# Mutating a minibinder against an endonuclease VII domain

The target is an endonuclease VII domain-containing protein from Actinomycetes, and the sequence used here may be just one domain of it. Its binding site is mostly helical, with an alanine-rich stretch flanked by loops.

Target sequence: MTHHRAKRAATKAKSHARYVQNTYKLPPGMYPAILAAQGGRCYICQRASGRARMLAVDHDHSCCPGGESCGKCVRSLLCSPCNQLLGHLRDDVEALRRAVVVIRDKPAQAVINSLN

The binder is an 89-residue miniprotein that meets this site with a β-sheet.

Starting design: SEEDIKKLEKEFKEGYSIGGAPSEDVINLLRSKRVEDIKSVNVVNYDGEVYVGILFKDGTMVARQVSNKDEDSEEKAEKLKKRIEELKQ

This is the structural model for those sequences.
């Protein structure tokens, strides 16, 4: 079983590299290069390391609709929650700006204070 | 300085550029940068292969694989990281 565990680990790494190359058109070495440049963590949250679950390859869906990319529209590596966040907001930059206002300013407080 | 950027060009000429113009190579990307544009320098071990990466403040990136995945690759990568960080001072 020891040989099978070592072989399975190497096969998993090769399968991920093949999947990334086939799905996102990133040449060998590009995924780990991007990961290194991002500090080994999700670009957005800077917390998820991808050790338990590989970081997702995020791409511009206005360039390549669907789950595959041309390689030129890859934006970053993201953990699943951060990737889903962008999808939920439909990549709308103005929605993201409003989220900053929510967190920073608590806009409901102005209304709450005016009723007291 | 221009000399500091030339040191980065030498180190990263065989590396990767990410987020620049589609046809932009590592050297052209680096020539558009100043040391002050560096946001972070990082080391990653990916399945035994060690990489050093630079993230710039505008989101562009360069990276290279350190020589091989033998036992001294992480030490070499940490030394390169420290040299680059010293340029920021």
């Amino acid at each position: 079983m020891t040989h099978h565990r070592a072989k399975r680990a190497a096969t998993k790494a090769k399968s991920h590299a093949r999947y990334v190359q086939n799905t996102y058109k990133l040449p060998p070495g590009m995924y780990p290069a991007i990961l290194a440049a991002q500090g080994g963590r999700c670009y957005i949250c800077q917390r998820a390391s991808g050790r338990a679950r590989m970081l997702a390859v995020d791409h511009d869906h206005s360039c390549c609709p669907g789950g595959e990319s041309c390689g030129k529209c890859v934006r970053s590596l993201l953990c699943s929650p951060c990737n889903q966040l962008l999808g939920h907001l439909r990549d709308d930059v103005e929605a993201l700006r409003r989220a900053v206002v929510v967190i920073r300013d608590k806009p409901a407080q102005a209304v709450i204070n005016s009723l007291n | 300085s221009e000399e500091d950027i030339k040191k980065l060009e030498k180190e990263f000429k065989e590396g990767y550029s990410i987020g620049g113009a589609p046809s932009e190579d590592v050297i052209n990307l680096l020539r558009s940068k100043r040391v002050e544009d560096i946001k972070s320098v990082n080391v990653v071990n990916y399945d035994g292969e060690v990489y050093v990466g630079i993230l710039f403040k505008d989101g562009t990136m360069v990276a290279r694989q350190v020589s091989n995945k033998d036992e001294d690759s992480e030490e070499k990568a940490e030394k390169l990281k420290k040299r680059i960080e010293e340029l920021k001072q």

Everything said here about structures and binding comes from computational prediction, not measurement. Each variant is made from the current lead and compared with it, beginning with the starting design.

## Y51V

Y51V is predicted to be severely damaging. Tyr51, on the binder's third strand, rests against the target's Pro32 and Ala33, and with valine there is no reliable model of the complex. Valine probably lacks the reach and flat surface to cover these residues.

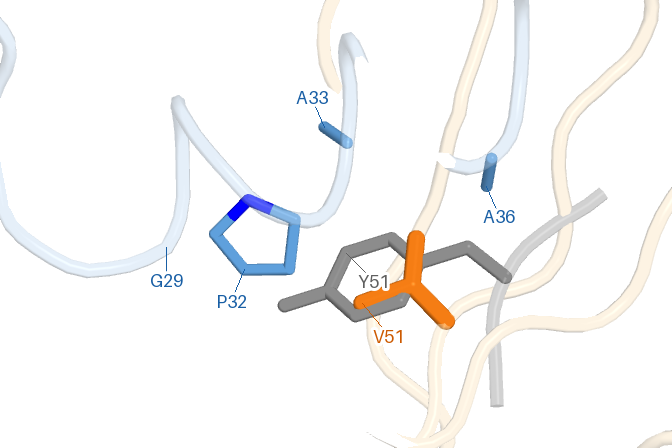
Y51V near target Gly29, Pro32, Ala33 and Ala36, with the old side chain in gray, the new one in orange and target residues in blue. In every panel, a dashed line is a polar contact in that particular model; only those that persist from model to model count as bonds in the text.

## S17F

S17F is predicted to be tolerated, with essentially no change. Neither serine nor phenylalanine at this first-strand position keeps in touch with the target. The binder's Gly59 and Met61 pick up contacts with target Tyr43, but these bring no net gain.

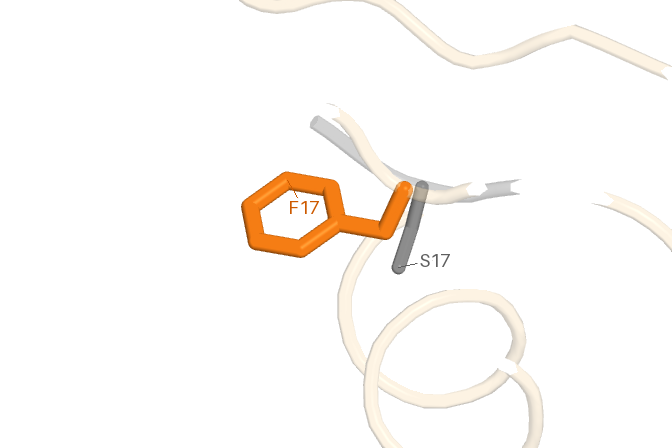
S17F, with no target residue close enough to be drawn.

## Y16K

The Y16K variant is predicted to bind about as well as the lead. On the first strand, Tyr16 lies against target Gly29, Met30 and Ala33, whereas lysine finds no lasting partner. Other binder residues may compensate: Ile18 trades target Ile34 for Gly29, Asn42 moves its hydrogen bond from the backbone of Ala37 to that of Ala36, and Gly59 bonds to Tyr43.

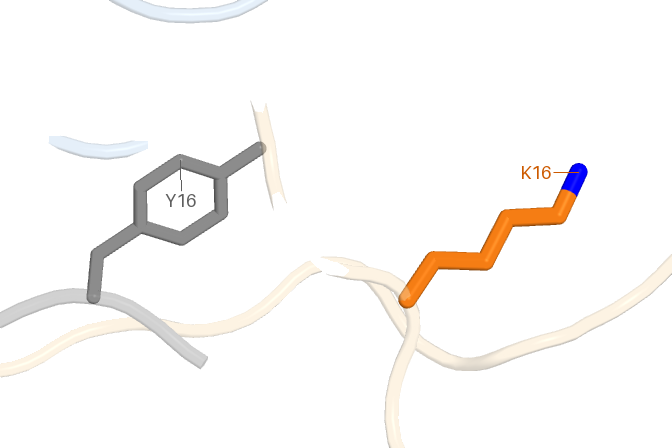
Y16K, with the old binder laid onto the new pose and no target residue close enough to be drawn.

## Y51I

Y51I is expected to reduce affinity sharply. Tyrosine's contacts with target Pro32 and Ala33 give way to an uncertain binding arrangement. Isoleucine is larger than valine and very hydrophobic, so greasiness alone seems no substitute for the ring.

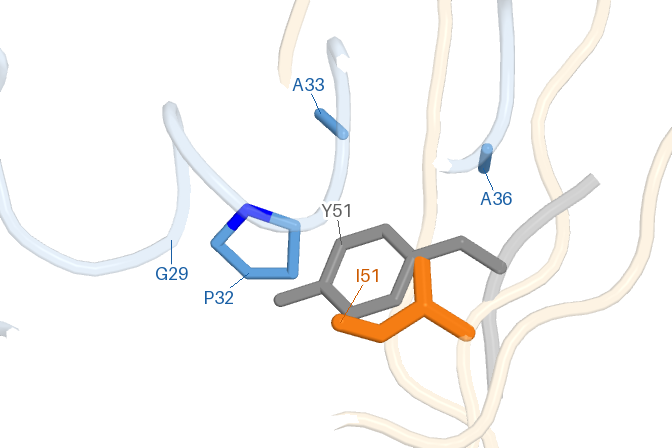
Y51I beside target Gly29, Pro32, Ala33 and Ala36.

## A63G

A63G is predicted to be advantageous and becomes the current lead. Ala63, on the fourth strand, presses against target Ala33, while glycine only grazes it. Losing the methyl group may let the sheet settle more comfortably against the helix.

The binder's Tyr16 gains a hydrogen bond to the backbone of target Pro28, although Asn42 loses its bond to Ala37. Gly59 and Met61 also engage target Tyr43, but they did so in S17F without benefit, so that alone is unlikely to explain the gain.

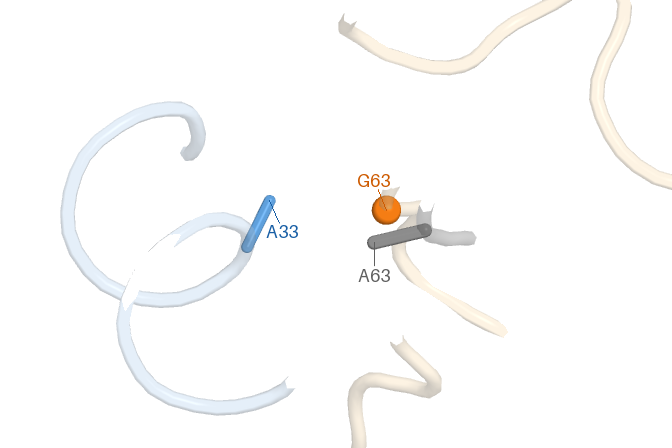
A63G opposite target Ala33.

## G53W

With G53W, the design is predicted to bind far worse. Gly53, on the third strand, just brushes target Ala36 and Ala37, and tryptophan leaves no dependable pose. The light contact probably marks a place where the helix passes too close to admit a large side chain.

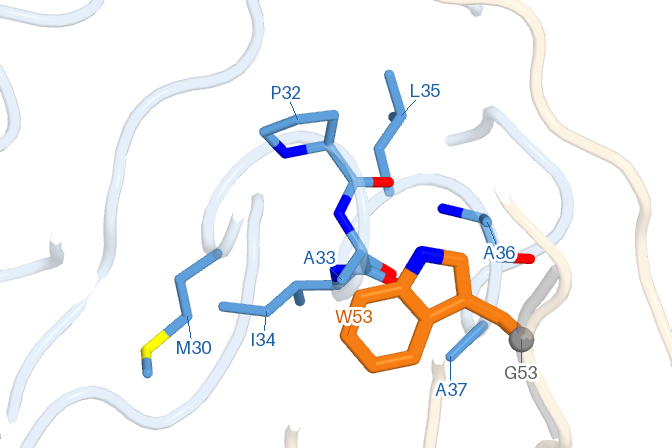
G53W laid onto the earlier design's pose, with target Met30 and Pro32 through Ala37.

## G59E

G59E is expected to reduce affinity. Gly59, on the fourth strand, hydrogen bonds to target Tyr43 through its own backbone. Glutamate also bonds to Tyr43 and adds side-chain contact, so the contacts do not explain the decline. One possibility is that the backbone here needs a shape that glycine adopts most easily.

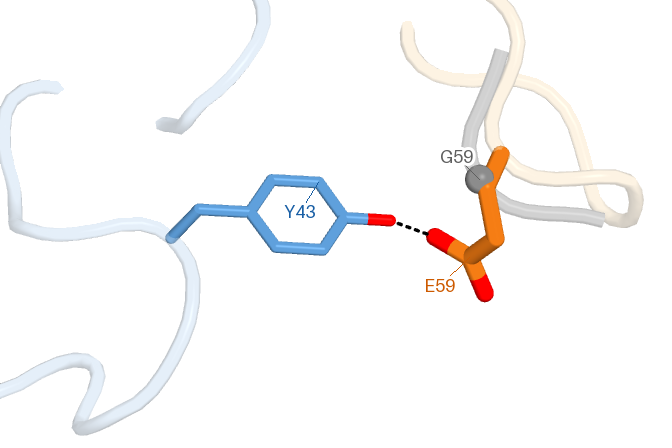
G59E next to target Tyr43.

## G53Y

G53Y is predicted to be highly damaging. Where glycine skims target Ala36 and Ala37, tyrosine yields no convincing complex. As with tryptophan, the likely problem is a ring that holds the sheet away from the helix.

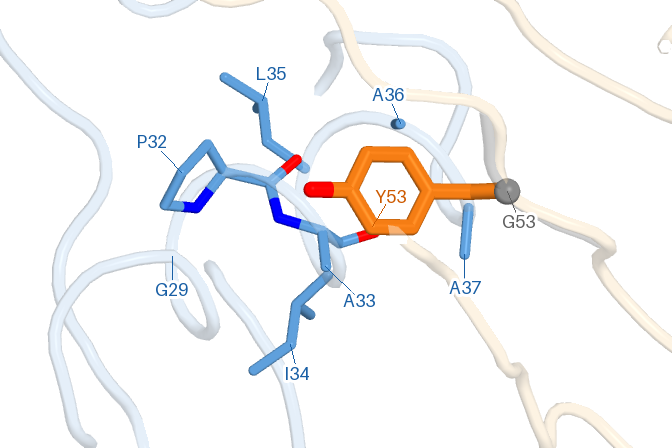
G53Y laid onto the earlier design's pose, with target Gly29 and Pro32 through Ala37.

## M61P

The M61P variant is predicted to bind much worse. In the lead, Met61 extends from the fourth strand across target Ile34, Ala37, Gln38 and Tyr43. Proline retains only Ala37, and the binder's Tyr16 loses its hold on Pro28, Gly29 and Met30. Besides being short, proline lacks a backbone NH and may distort the strand.

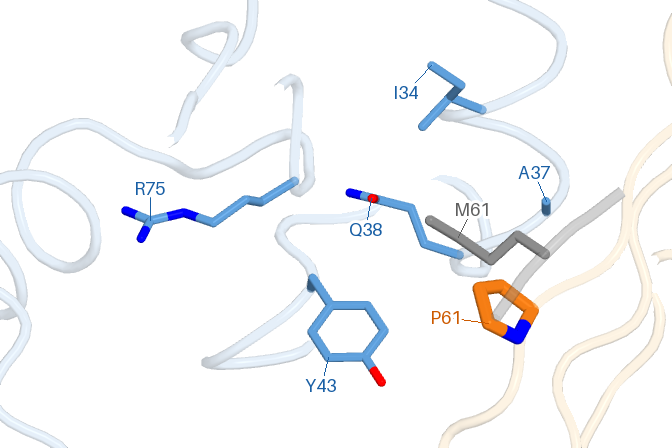
M61P among target Ile34, Ala37, Gln38, Tyr43 and Arg75.

## M61N

A large drop in affinity is expected for M61N, which cannot be placed on the target with confidence. Asparagine is shorter and more polar than methionine, plausibly a poor match for the largely nonpolar patch around target Ile34, Ala37 and Tyr43.

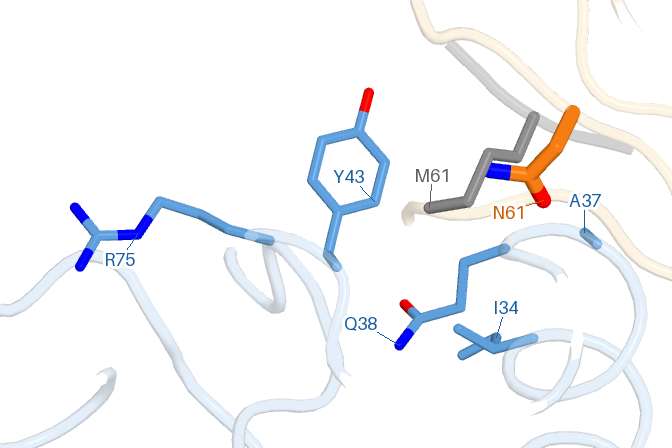
M61N among target Ile34, Ala37, Gln38, Tyr43 and Arg75.

## N42L

N42L is predicted to be very damaging. Asn42, on the second strand, sits against target Gly39, just past the end of the helix, and with leucine the pose becomes unreliable. Helix ends expose backbone carbonyls that an amide can satisfy and a hydrocarbon cannot. That may matter here, although the lead itself lacks the earlier hydrogen bond to Ala37.

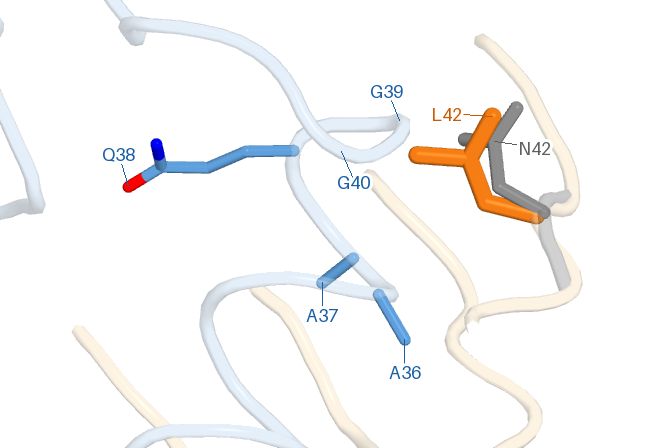
N42L laid onto the earlier design's pose, with target Ala36 through Gly40.

## G59L

G59L is expected to reduce affinity substantially. Leucine keeps glycine's backbone hydrogen bond to target Tyr43, and the binder's Tyr46 gains contact with Ala13, but Tyr16 comes away from Pro28, Gly29 and Met30. Since both charged and hydrophobic replacements fare poorly, the position seems to favor glycine's small size or backbone freedom.

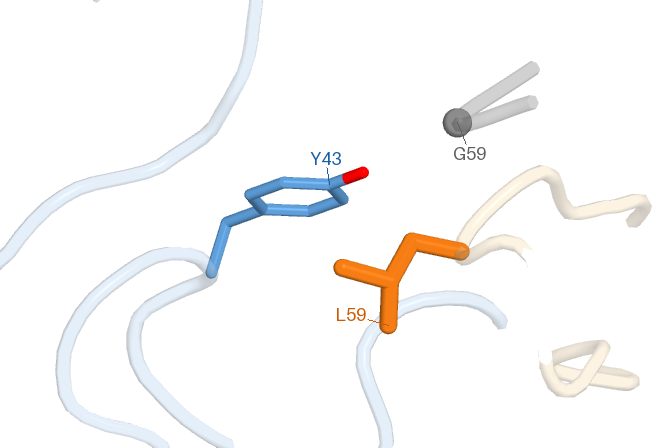
G59L next to target Tyr43.

## N42V

The N42V variant is predicted to bind far worse. Asparagine nestles against target Gly39, while valine gives no trustworthy pose. Valine generally suits strands and is smaller than leucine, which points to the missing amide as their shared problem.

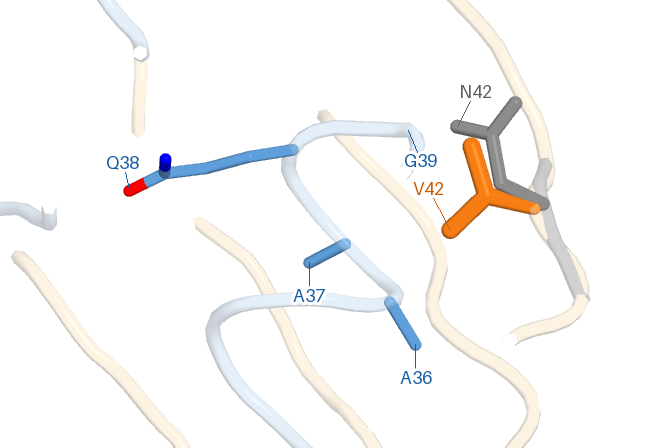
N42V laid onto the earlier design's pose, with target Ala36 through Gly39.

## Y51E

Y51E is predicted to be severely damaging. In the current lead, Tyr51 covers target Gly29, Pro32 and Ala33, and glutamate leaves the complex poorly defined. These residues offer no positive charge to pair with a carboxylate. Like valine and isoleucine, glutamate also lacks an aromatic face to lay against the proline.

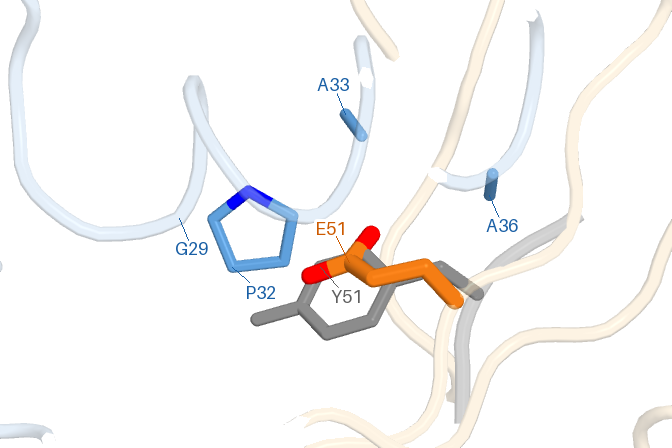
Y51E beside target Gly29, Pro32, Ala33 and Ala36.

## I54L

I54L is predicted to be tolerated, and the lead stays unchanged. Both side chains at this third-strand position make only glancing contact with target Ala37. The binder's Asn42 recovers its hydrogen bond to the Ala37 backbone and Tyr46 reaches Leu35, without any clear benefit.

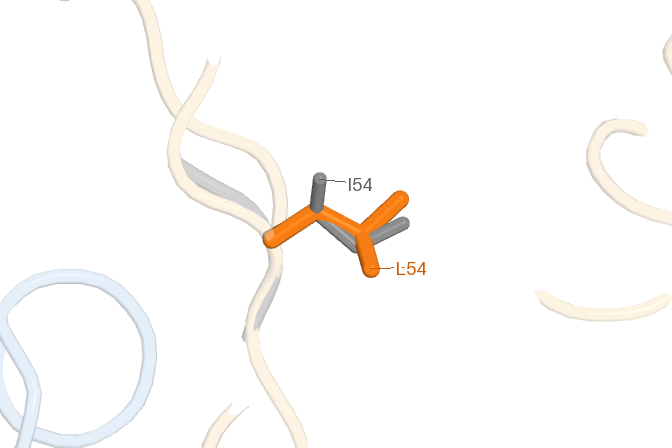
I54L, with no target residue close enough to be drawn.

## M61I

M61I is expected to reduce affinity greatly. Of methionine's partners on the target, isoleucine keeps Ala37 and loses Ile34, Gln38 and Tyr43. The binder's Ile18 also parts from Ile34. Together with proline and asparagine, this suggests that the position needs a long, flexible chain, and that hydrophobicity is not enough.

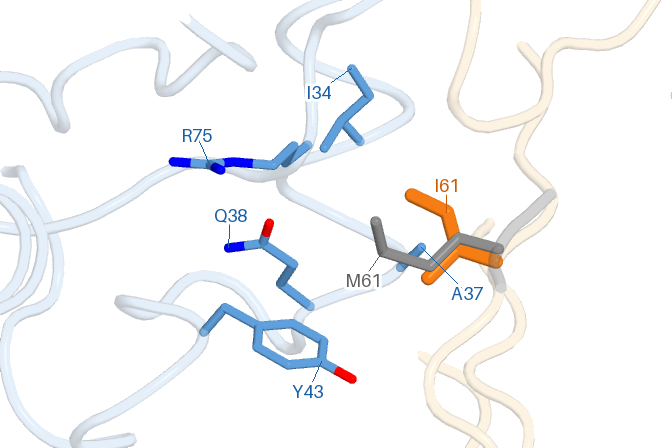
M61I among target Ile34, Ala37, Gln38, Tyr43 and Arg75.

## D47Y

D47Y is expected to enhance affinity and joins A63G in the current lead. Asp47, in the loop after the second strand, touches only target Ala13. Tyrosine spreads across Ala9, Ala13 and Met54, a nonpolar surface that probably suits a ring better than a charge.

Next door, the binder's Tyr46 loses its hydrogen bond to target His16 and gains contact with Leu35, while Asn42 bonds to the Ala37 backbone again. Both gains also appeared in I54L, so the ring's own packing is the likelier source of the improvement.

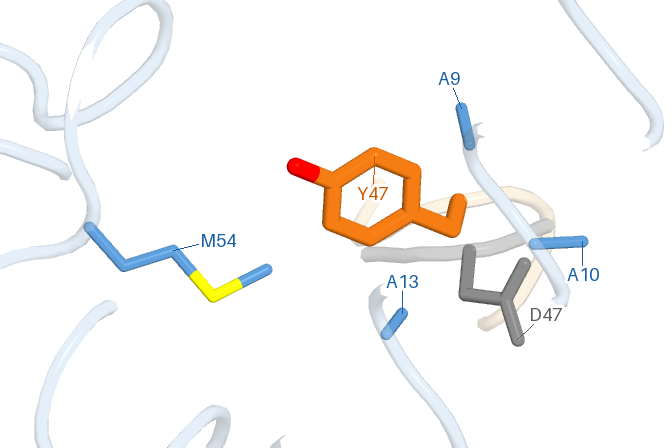
D47Y with target Ala9, Ala10, Ala13 and Met54.

## Y47F

Y47F is predicted to leave binding about the same, so the lead keeps tyrosine. Phenylalanine covers the same target residues, Ala9, Ala13 and Met54. The ring appears to do the work, with little help from the hydroxyl.

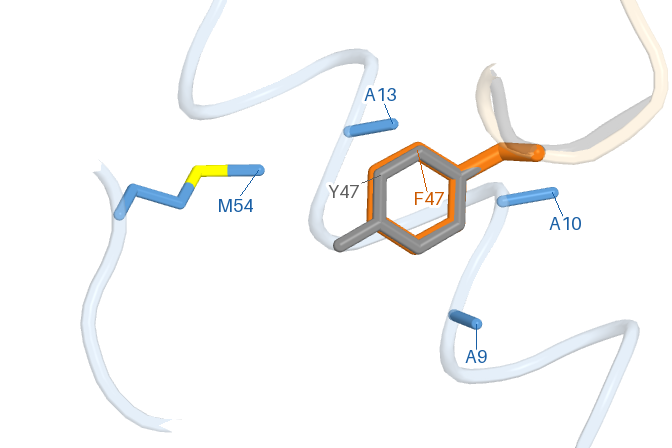
Y47F with target Ala9, Ala10, Ala13 and Met54.

## The resulting design

The best design is D47Y/A63G. It is predicted to bind far better than the starting design, and its interface is modelled with confidence.

Final sequence: SEEDIKKLEKEFKEGYSIGGAPSEDVINLLRSKRVEDIKSVNVVNYYGEVYVGILFKDGTMVGRQVSNKDEDSEEKAEKLKKRIEELKQ

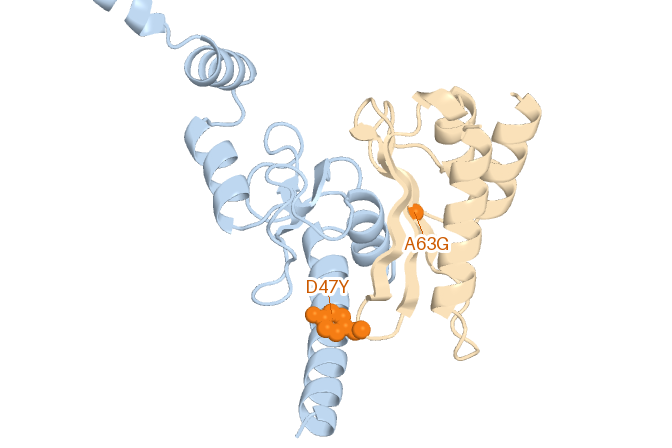
The whole final complex, with the target in pale blue, the binder in pale orange and side chains that differ from the start as orange spheres.

## What this target wants from a binder

The predictions favor a sheet that lies close to the target helix around Ala33, Ala36 and Ala37. Glycine is preferred over alanine at binder position 63 and over bulky rings at 53. It also outperforms glutamate and leucine at 59, near target Tyr43.

Around this close fit, they favor tyrosine at binder position 51 over target Pro32, methionine at 61 reaching from Ile34 to Tyr43, and asparagine at 42 by the helix end. Either tyrosine or phenylalanine serves at 47, against Ala9, Ala13 and Met54.

The binder's Ile18, Val44 and Tyr46 add nonpolar contact, though none was mutated. Tyr16 touches the target extensively, yet lysine was tolerated there in the starting design. Positions 17 and 54 each accepted the substitution tried.

The changes to avoid are replacing the ring at 51 with a branched or acidic side chain, shortening position 61, making 42 hydrophobic, and adding bulk at 53 or 59.